Side-chain replacements in a nanobody against a TnpB family endonuclease

A surface that mixes charged and oily side chains poses a double problem: a binder must cover the nonpolar groups while compensating polar ones for the water they lose. The largely helical site considered here, on an RNA-guided endonuclease of the TnpB family from Bacillota, sets glutamates and arginine among phenylalanines and methionines. All complexes described are computer models, and every binding outcome is predicted from them rather than measured.

Target sequence: MQKGIKFRIYPNREQKNFIHQTLRCCRFIYNRGLAMRKEGYENGEKIGYSQTSAMLTELKKQEEFVFLKAADSIALQQSLRDLDRGFVNFFQKRASYPTFKSKHNWFQSYRTVNQKDNIRIVGRYIKLPKLGFVKIRQSMEVEKINHVIIEHTPAGKYFAVLNVDFEPEPRSNAGGTIGIDVGIKAFYSDSNGNTVSNPRYLERSMRKLIREQRRLSRKQKDSHNREKQRIRVARVYEKVTNQRNDFLQKPSTMLVRENQ

Starting nanobody: EVQLVESGGGLVQPGGSLRLSCAASGFAFKFYGMSWVRQAPGKGLEWIGRIGLFGSTKYNPSLKSLVTISRDNSKNTLYLQMNSLRAEDTATYYCAKEDPYAFGATGLDGLDYWGQGTTVTVSS

Folding the sequences together gives this model.
């Protein structure tokens, strides 16, 4: 079973810039895909997802469209999948014909997919593709996140809608502080208030990562110092990833032993 | 950078035909819609029509019967065929590239690069 859980997020300035770049790129690719499919159909061409995805690949090779490489690449593909789903729904008489997206729309969003654990919640942060760790409110997610929708509202607020797996056990859904709908909280806090799931070495490495990412966001674009800082951030990120993988194995072992 | 070079203009008699060409360079021509625009002496700009990536065309309703837009992506060339020309078709004719962000646009909006134009004079 899958469900969406909406959390408010608090991106920093650099993360906001990236989100808006990805939103613009997703709108651009969606609209070019729609134009391509519409025009192809009018000319007797069979244009579907495969052809629009190939177009995206070819556009990224052009110097004029190199800016597409800076966006969340998963989100660009998901925009074309959303377009394809829109056409499927139209042909099945479940929706109207897909329409072009406008930059004047007050509500904007993009979808990115969890691949190889590139999306996860750790403490008060959510790791997102090319965004690093974004502050998240009322968050505690350790279950499988399938995909995330990043939203920007007319009020200037940012949200992450997490599509998560859950087990449909009605008797166990009475979950107070550790309820199924907020199972993330249970991973980082047990009923004793113990934070065993977030050891101090991991917490220190995460704080260092956030600090180094902030230093990167302050460096002048395309400068030598920014490139050096980017490499430093990558090394700290690798350390956090290795420590988290080691930590996650230990909780699995502990759960098995406690059930014996 | 982006260059659009129109050619094929000149003097033509009323009732005659003329084919204009636009050589494009500096961008991936096959991924853009293209437009023709004209400006008669002392008049404003008048959008003639556009052609999409697969050859689909849309025309200014007032000119639809007089013009045909085509493209050859292998030669990076845009064409405007004009028939049954009249004195009021005397104008400078411009080739224009569509803004990559202006989808579905018709008319003058969403054109980001223009050629220098070629002059067509229809005179008896």

Numbering is sequential along each chain and follows no antibody scheme. Each mutant is made from the incumbent, the best design so far.

The first mutant combines L to F at position 53, in CDR2, with P to K at position 100, in CDR3. Binder L53 makes a backbone hydrogen bond to target E39, and P100 rests against target F28 and F65. Predicted affinity increases, and both replacements are carried forward. In a shifted pose, F53 keeps the bond and packs against target M36 and E39, while K100 touches target F65 and forms backbone-mediated hydrogen bonds with R32 and E64. Either the added packing or the new bonds could be responsible.

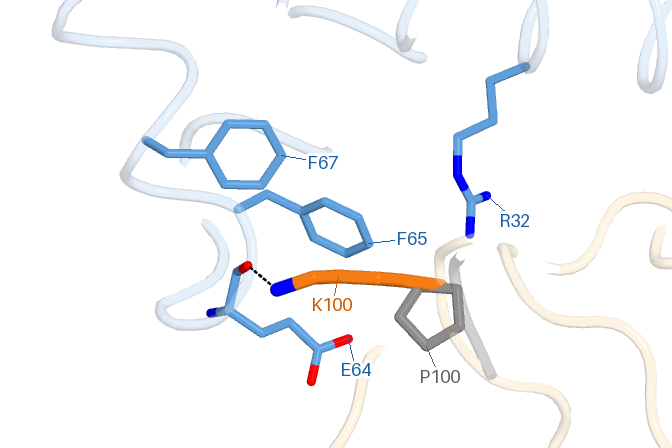
P to K at position 100 near target R32, E64 and F65, with the old binder laid onto the new pose; the old side chain is gray, the new one orange and target residues blue. Each close-up shows one of several predicted models, with close polar atoms joined by dashes; the discussion ignores those that don't recur across predictions.

The next mutant alters CDR3 with K to Q at position 100 and F to V at position 103. K100 bonds to target R32 and E64, and F103 lies against target N31, R32, A35 and F100. The pair decreases predicted affinity and is dropped. Q100 touches only target F28, and V103 only target A35, so lost hydrogen bonds and reduced packing are both plausible causes.

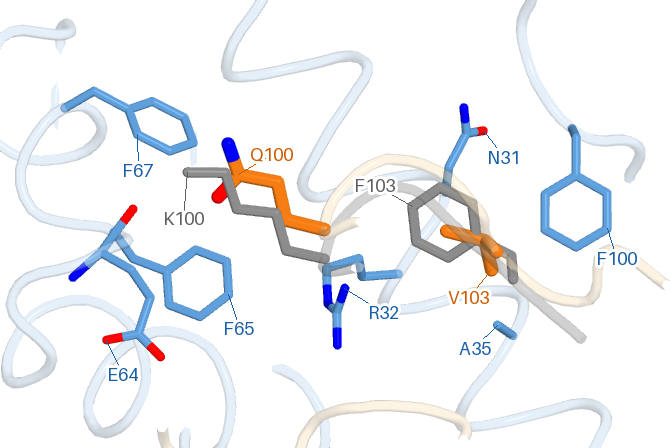
K to Q at position 100 and F to V at position 103, with target N31, R32, A35, E64 and F100.

In CDR2, F to K at position 53 accompanies S to Y at position 56. F53 covers target M36 and E39, while S56 touches target E39 and hydrogen bonds to E42. Predicted affinity decreases sharply, and the incumbent stands. The mutant cannot be placed reliably on the target, so no contacts explain the loss, although a charge beside methionine or a bulky ring in place of serine might fit poorly.

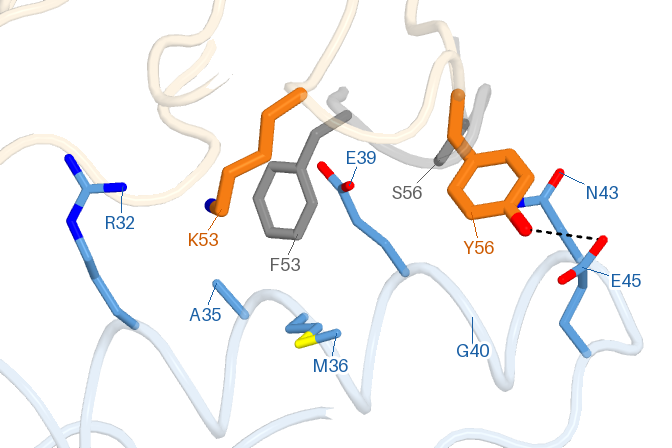
F to K at position 53 and S to Y at position 56, with target A35, M36, E39 and N43.

Y to W at position 32 enlarges a CDR1 residue that hydrogen bonds to target E64 and packs against E64 and F65. The result is a decrease in predicted affinity, so tyrosine stays. The nanobody adopts a different pose in which W32 contacts only target F65, suggesting that the larger ring cannot sit well beside the glutamate.

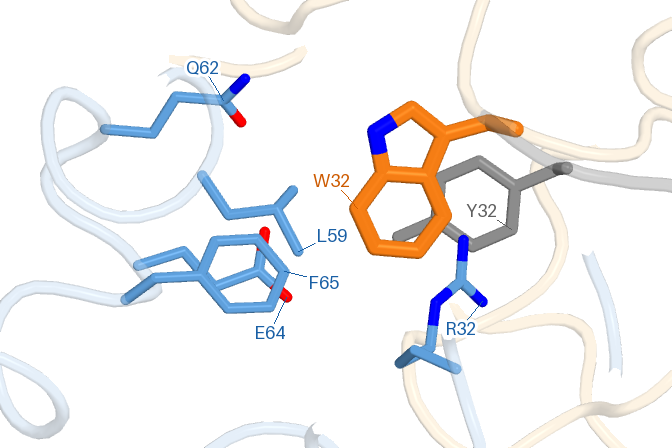
Y to W at position 32, with target Q62, E64 and F65.

Y to N at position 101 removes a CDR3 ring that lies against target F28, E258 and Q260. Predicted affinity is essentially unchanged, and the incumbent is retained. N101 merely grazes target F28, and binder K100 loses its bond to the backbone of target E64. The missing contacts apparently contribute little on balance.

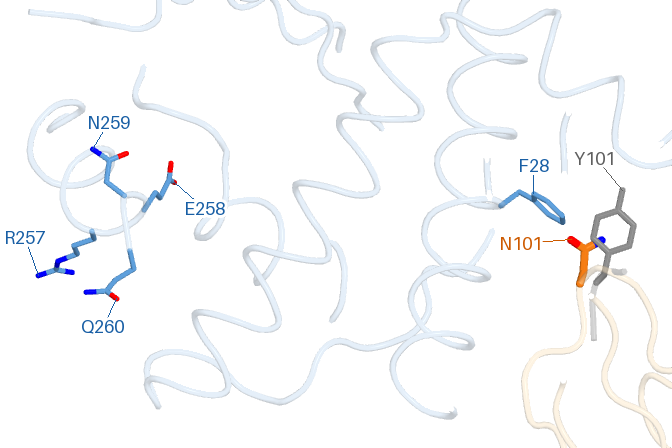
Y to N at position 101, with target F28, E258 and Q260.

Another mutant pairs Y to N at position 32 with R to E at position 50, in CDR2. Y32 engages target E64 and F65, and R50 forms a salt bridge with target E39. A large decrease in predicted affinity follows, and neither replacement is kept. No dependable binding arrangement emerges. Repulsion between binder E50 and target E39 is conceivable, but cannot be separated here from the loss of the tyrosine.

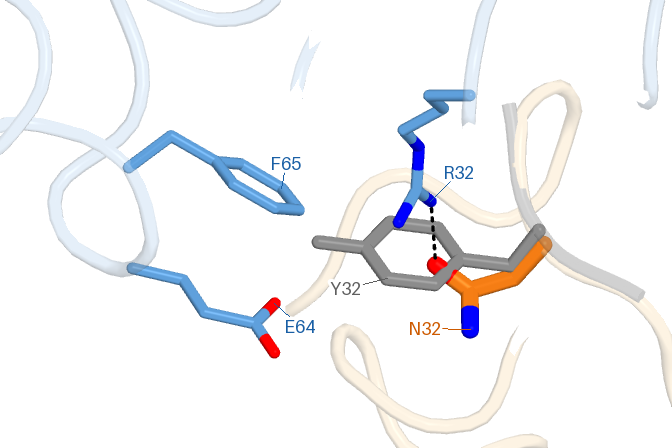
Y to N at position 32, with target R32, E64 and F65.

Y to V at position 101 puts a small branched side chain where the ring meets target F28, E258 and Q260. Predicted affinity holds about level, and the incumbent keeps its tyrosine. V101 retains the contact with target F28 alone. Together with the asparagine result, this implies that the position does not need an aromatic ring.

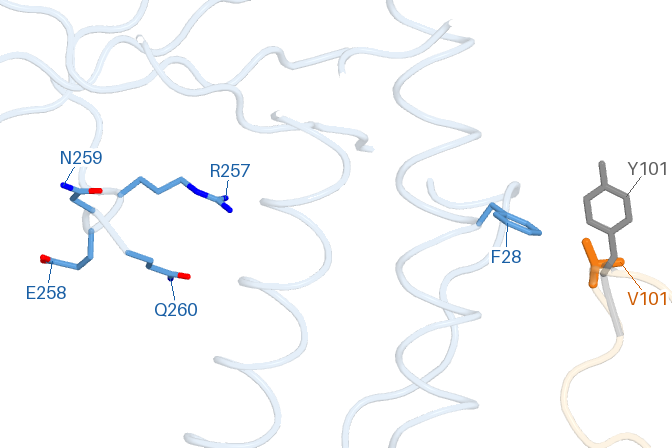
Y to V at position 101, with target F28, E258 and Q260.

K to E at position 100 reverses the charge of the residue that bonds to target R32 and E64 and touches F65. Predicted affinity decreases, leaving lysine in place. E100 contacts only target F28, and the shifted pose breaks the salt bridge between binder R50 and target E39. Glutamate probably suits this spot poorly because its side chain cannot donate a hydrogen bond and shares the charge of target E64.

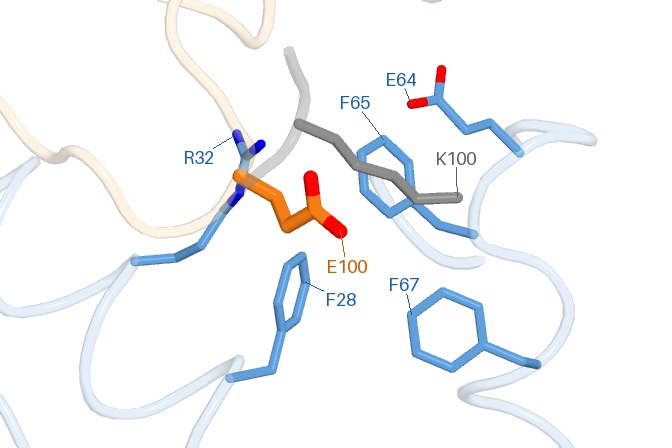
K to E at position 100, with target F28, R32, E64 and F65.

F to Y at position 54 adds a hydroxyl to a CDR2 residue that packs against target M36, E39 and I47 and makes a backbone hydrogen bond to N43. Predicted affinity increases greatly, and this mutant becomes the incumbent. Y54 preserves those contacts, hydrogen bonds to target E45, packs against G40 and E45, and adds a backbone bond to E39. As the pose shifts, binder F53 reaches target A35 and M55, and binder F31 reaches target F65, although the R50 salt bridge is lost. The hydroxyl likely gives the glutamate a partner while the ring still covers the nonpolar patch.

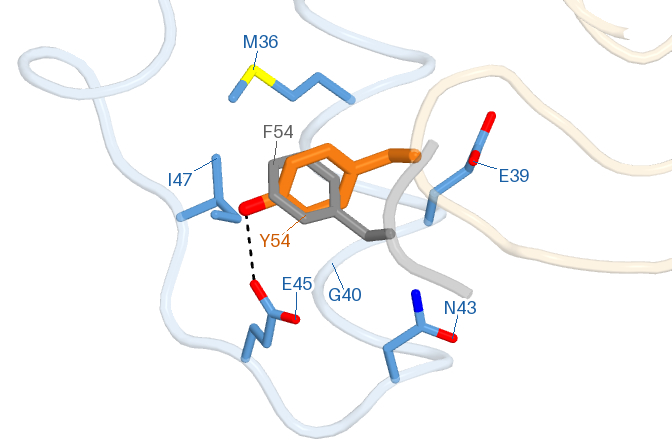
F to Y at position 54, with target M36, E39, N43, E45 and I47.

In CDR1, F to L at position 31 replaces a ring that spans target E58, L59, Q62 and F65. This decreases predicted affinity, and phenylalanine is retained. L31 keeps the position's backbone hydrogen bond to target R32 but packs only against Q62, and binder F53 and Y54 also lose some packing. Leucine seems too small to cover this patch, and the return of the binder's R50 salt bridge does not compensate.

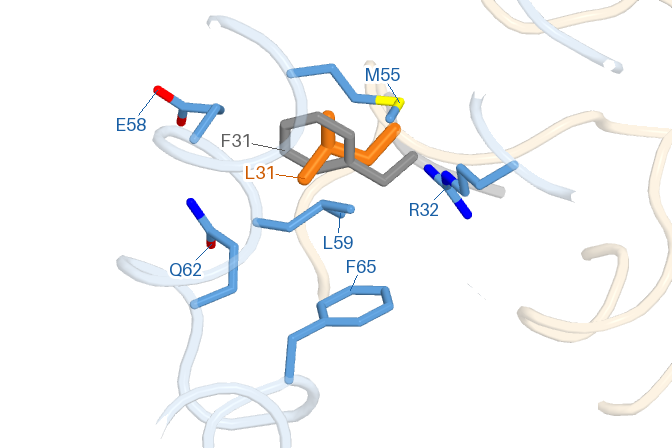
F to L at position 31, with target R32, E58, L59, Q62 and F65.

S to H at position 56 comes together with K to R at position 100. S56 hydrogen bonds to target E39 and E42, while K100 now lies against target F28, F65 and F67 and bonds to R32 and E64. Predicted affinity decreases, and both are discarded. R100 reproduces the lysine's contacts. H56 keeps the bond to target E42 and touches N43, but binder positions 55 and 56 lose their backbone bonds to target E39. That loss may be the cause, though neither replacement is tested alone.

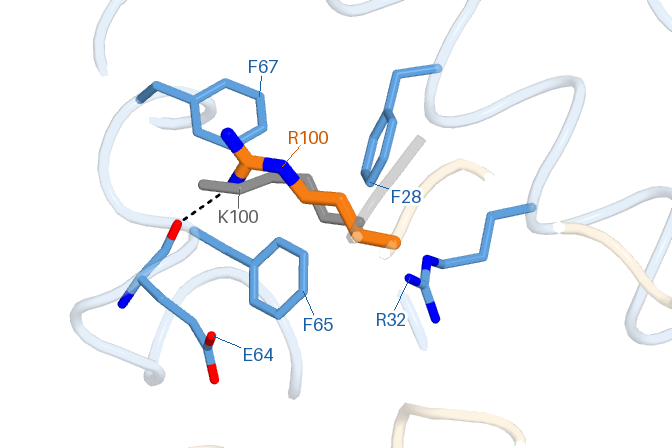
K to R at position 100, with target F28, R32, E64, F65 and F67.

Y to N at position 32 is next made by itself, removing a ring that now rests on target E64 and F65. The mutant shows decreased predicted affinity and is set aside. N32 hydrogen bonds to target E64 but supplies no packing. Binder A28 also loses its backbone bond to that glutamate, and binder F53 withdraws from target A35 and M55. The new bond, even with a salt bridge from binder K97 to target E64, appears insufficient to offset these losses.

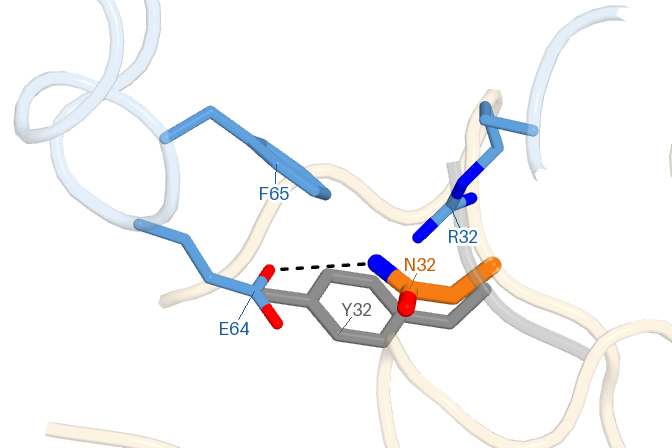
Y to N at position 32, shown beside target R32, E64 and F65.

Y to H at position 32 puts a smaller ring in place of the same tyrosine on target E64 and F65. Predicted affinity increases, making this mutant the incumbent. H32 both packs against target E64 and hydrogen bonds to it, although it leaves F65 and binder K100 loses its bond to the E64 backbone. Histidine may succeed by combining interactions with this glutamate: in the present background tyrosine only packs and asparagine only bonds, while tryptophan in the earlier one does neither.

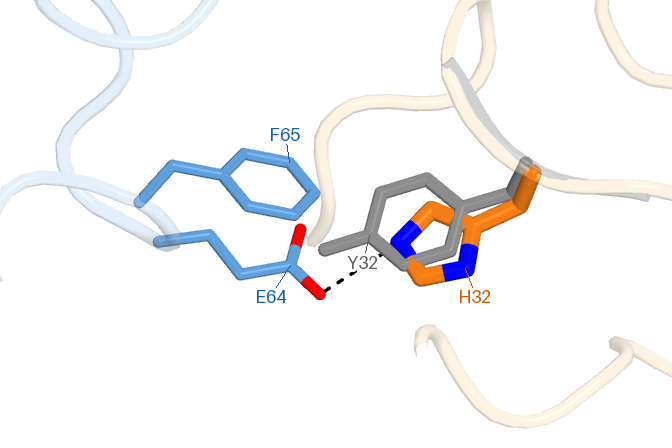
Y to H at position 32, with target E64 and F65.

A further CDR1 mutant joins F to P at position 27 with F to Y at position 31. F27 only brushes target E64, whereas F31 covers target E58, L59, Q62 and F65. Predicted affinity decreases steeply, and the incumbent remains. P27 engages target Q62, and Y31 moves onto target M36 and M55 while keeping E58. Binder A28 and H32 lose their bonds to target E64, which forms salt bridges with binder K97 and K100 instead. A displaced CDR1 is the likely problem, but either replacement could cause it.

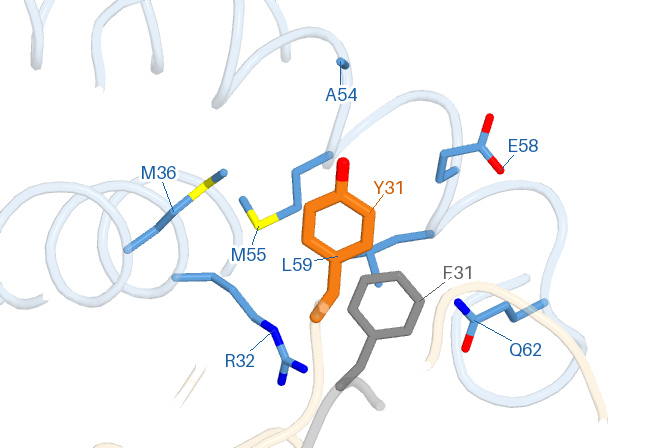
F to Y at position 31, with target R32, M36, M55, E58 and Q62.

The best design overall carries F53, K100, Y54 and H32, and its predicted affinity is greatly increased over that of the starting nanobody. Its interface is modeled with confidence.

Final nanobody: EVQLVESGGGLVQPGGSLRLSCAASGFAFKFHGMSWVRQAPGKGLEWIGRIGFYGSTKYNPSLKSLVTISRDNSKNTLYLQMNSLRAEDTATYYCAKEDKYAFGATGLDGLDYWGQGTTVTVSS

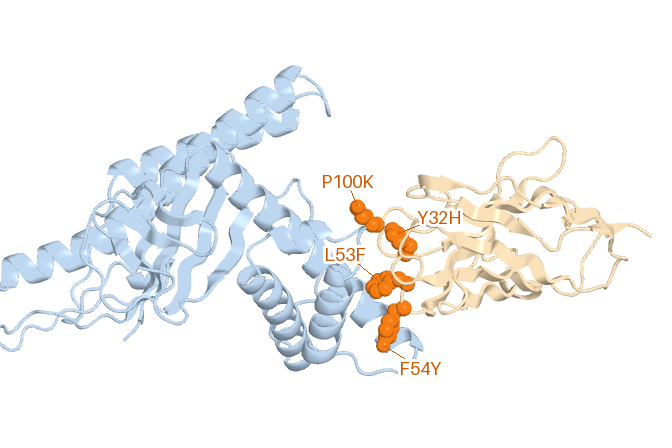
The whole final complex, with the target pale blue, the binder pale orange and the side chains that differ from the start as orange spheres.

For this target, the predictions favor rings that cover nonpolar patches, combined with hydrogen bonds to the neighboring glutamates. In CDR2, the clearest preference is tyrosine at position 54, which lies over target M36 and I47 and bonds to E45. Phenylalanine at 53 and a small serine at 56 accompany backbone bonding to target E39, though their individual contributions are unresolved. In CDR1, the models prefer the broad ring of phenylalanine at 31 and a compact, hydrogen-bonding histidine at 32, facing target E64. In CDR3, they favor lysine over glutamate at 100 and tolerate asparagine or valine at 101; phenylalanine at 103 packs broadly but is never changed alone.

The predictions argue against leucine at binder position 31, tryptophan or asparagine at 32, and a negative charge at 100. The most damaging combinations are K53 with Y56, N32 with E50, and P27 with Y31. Despite the acidic surface, several mutants gain salt bridges while predicted affinity decreases, so the models favor preserving close packing and hydrogen bonds over simply adding charge pairs.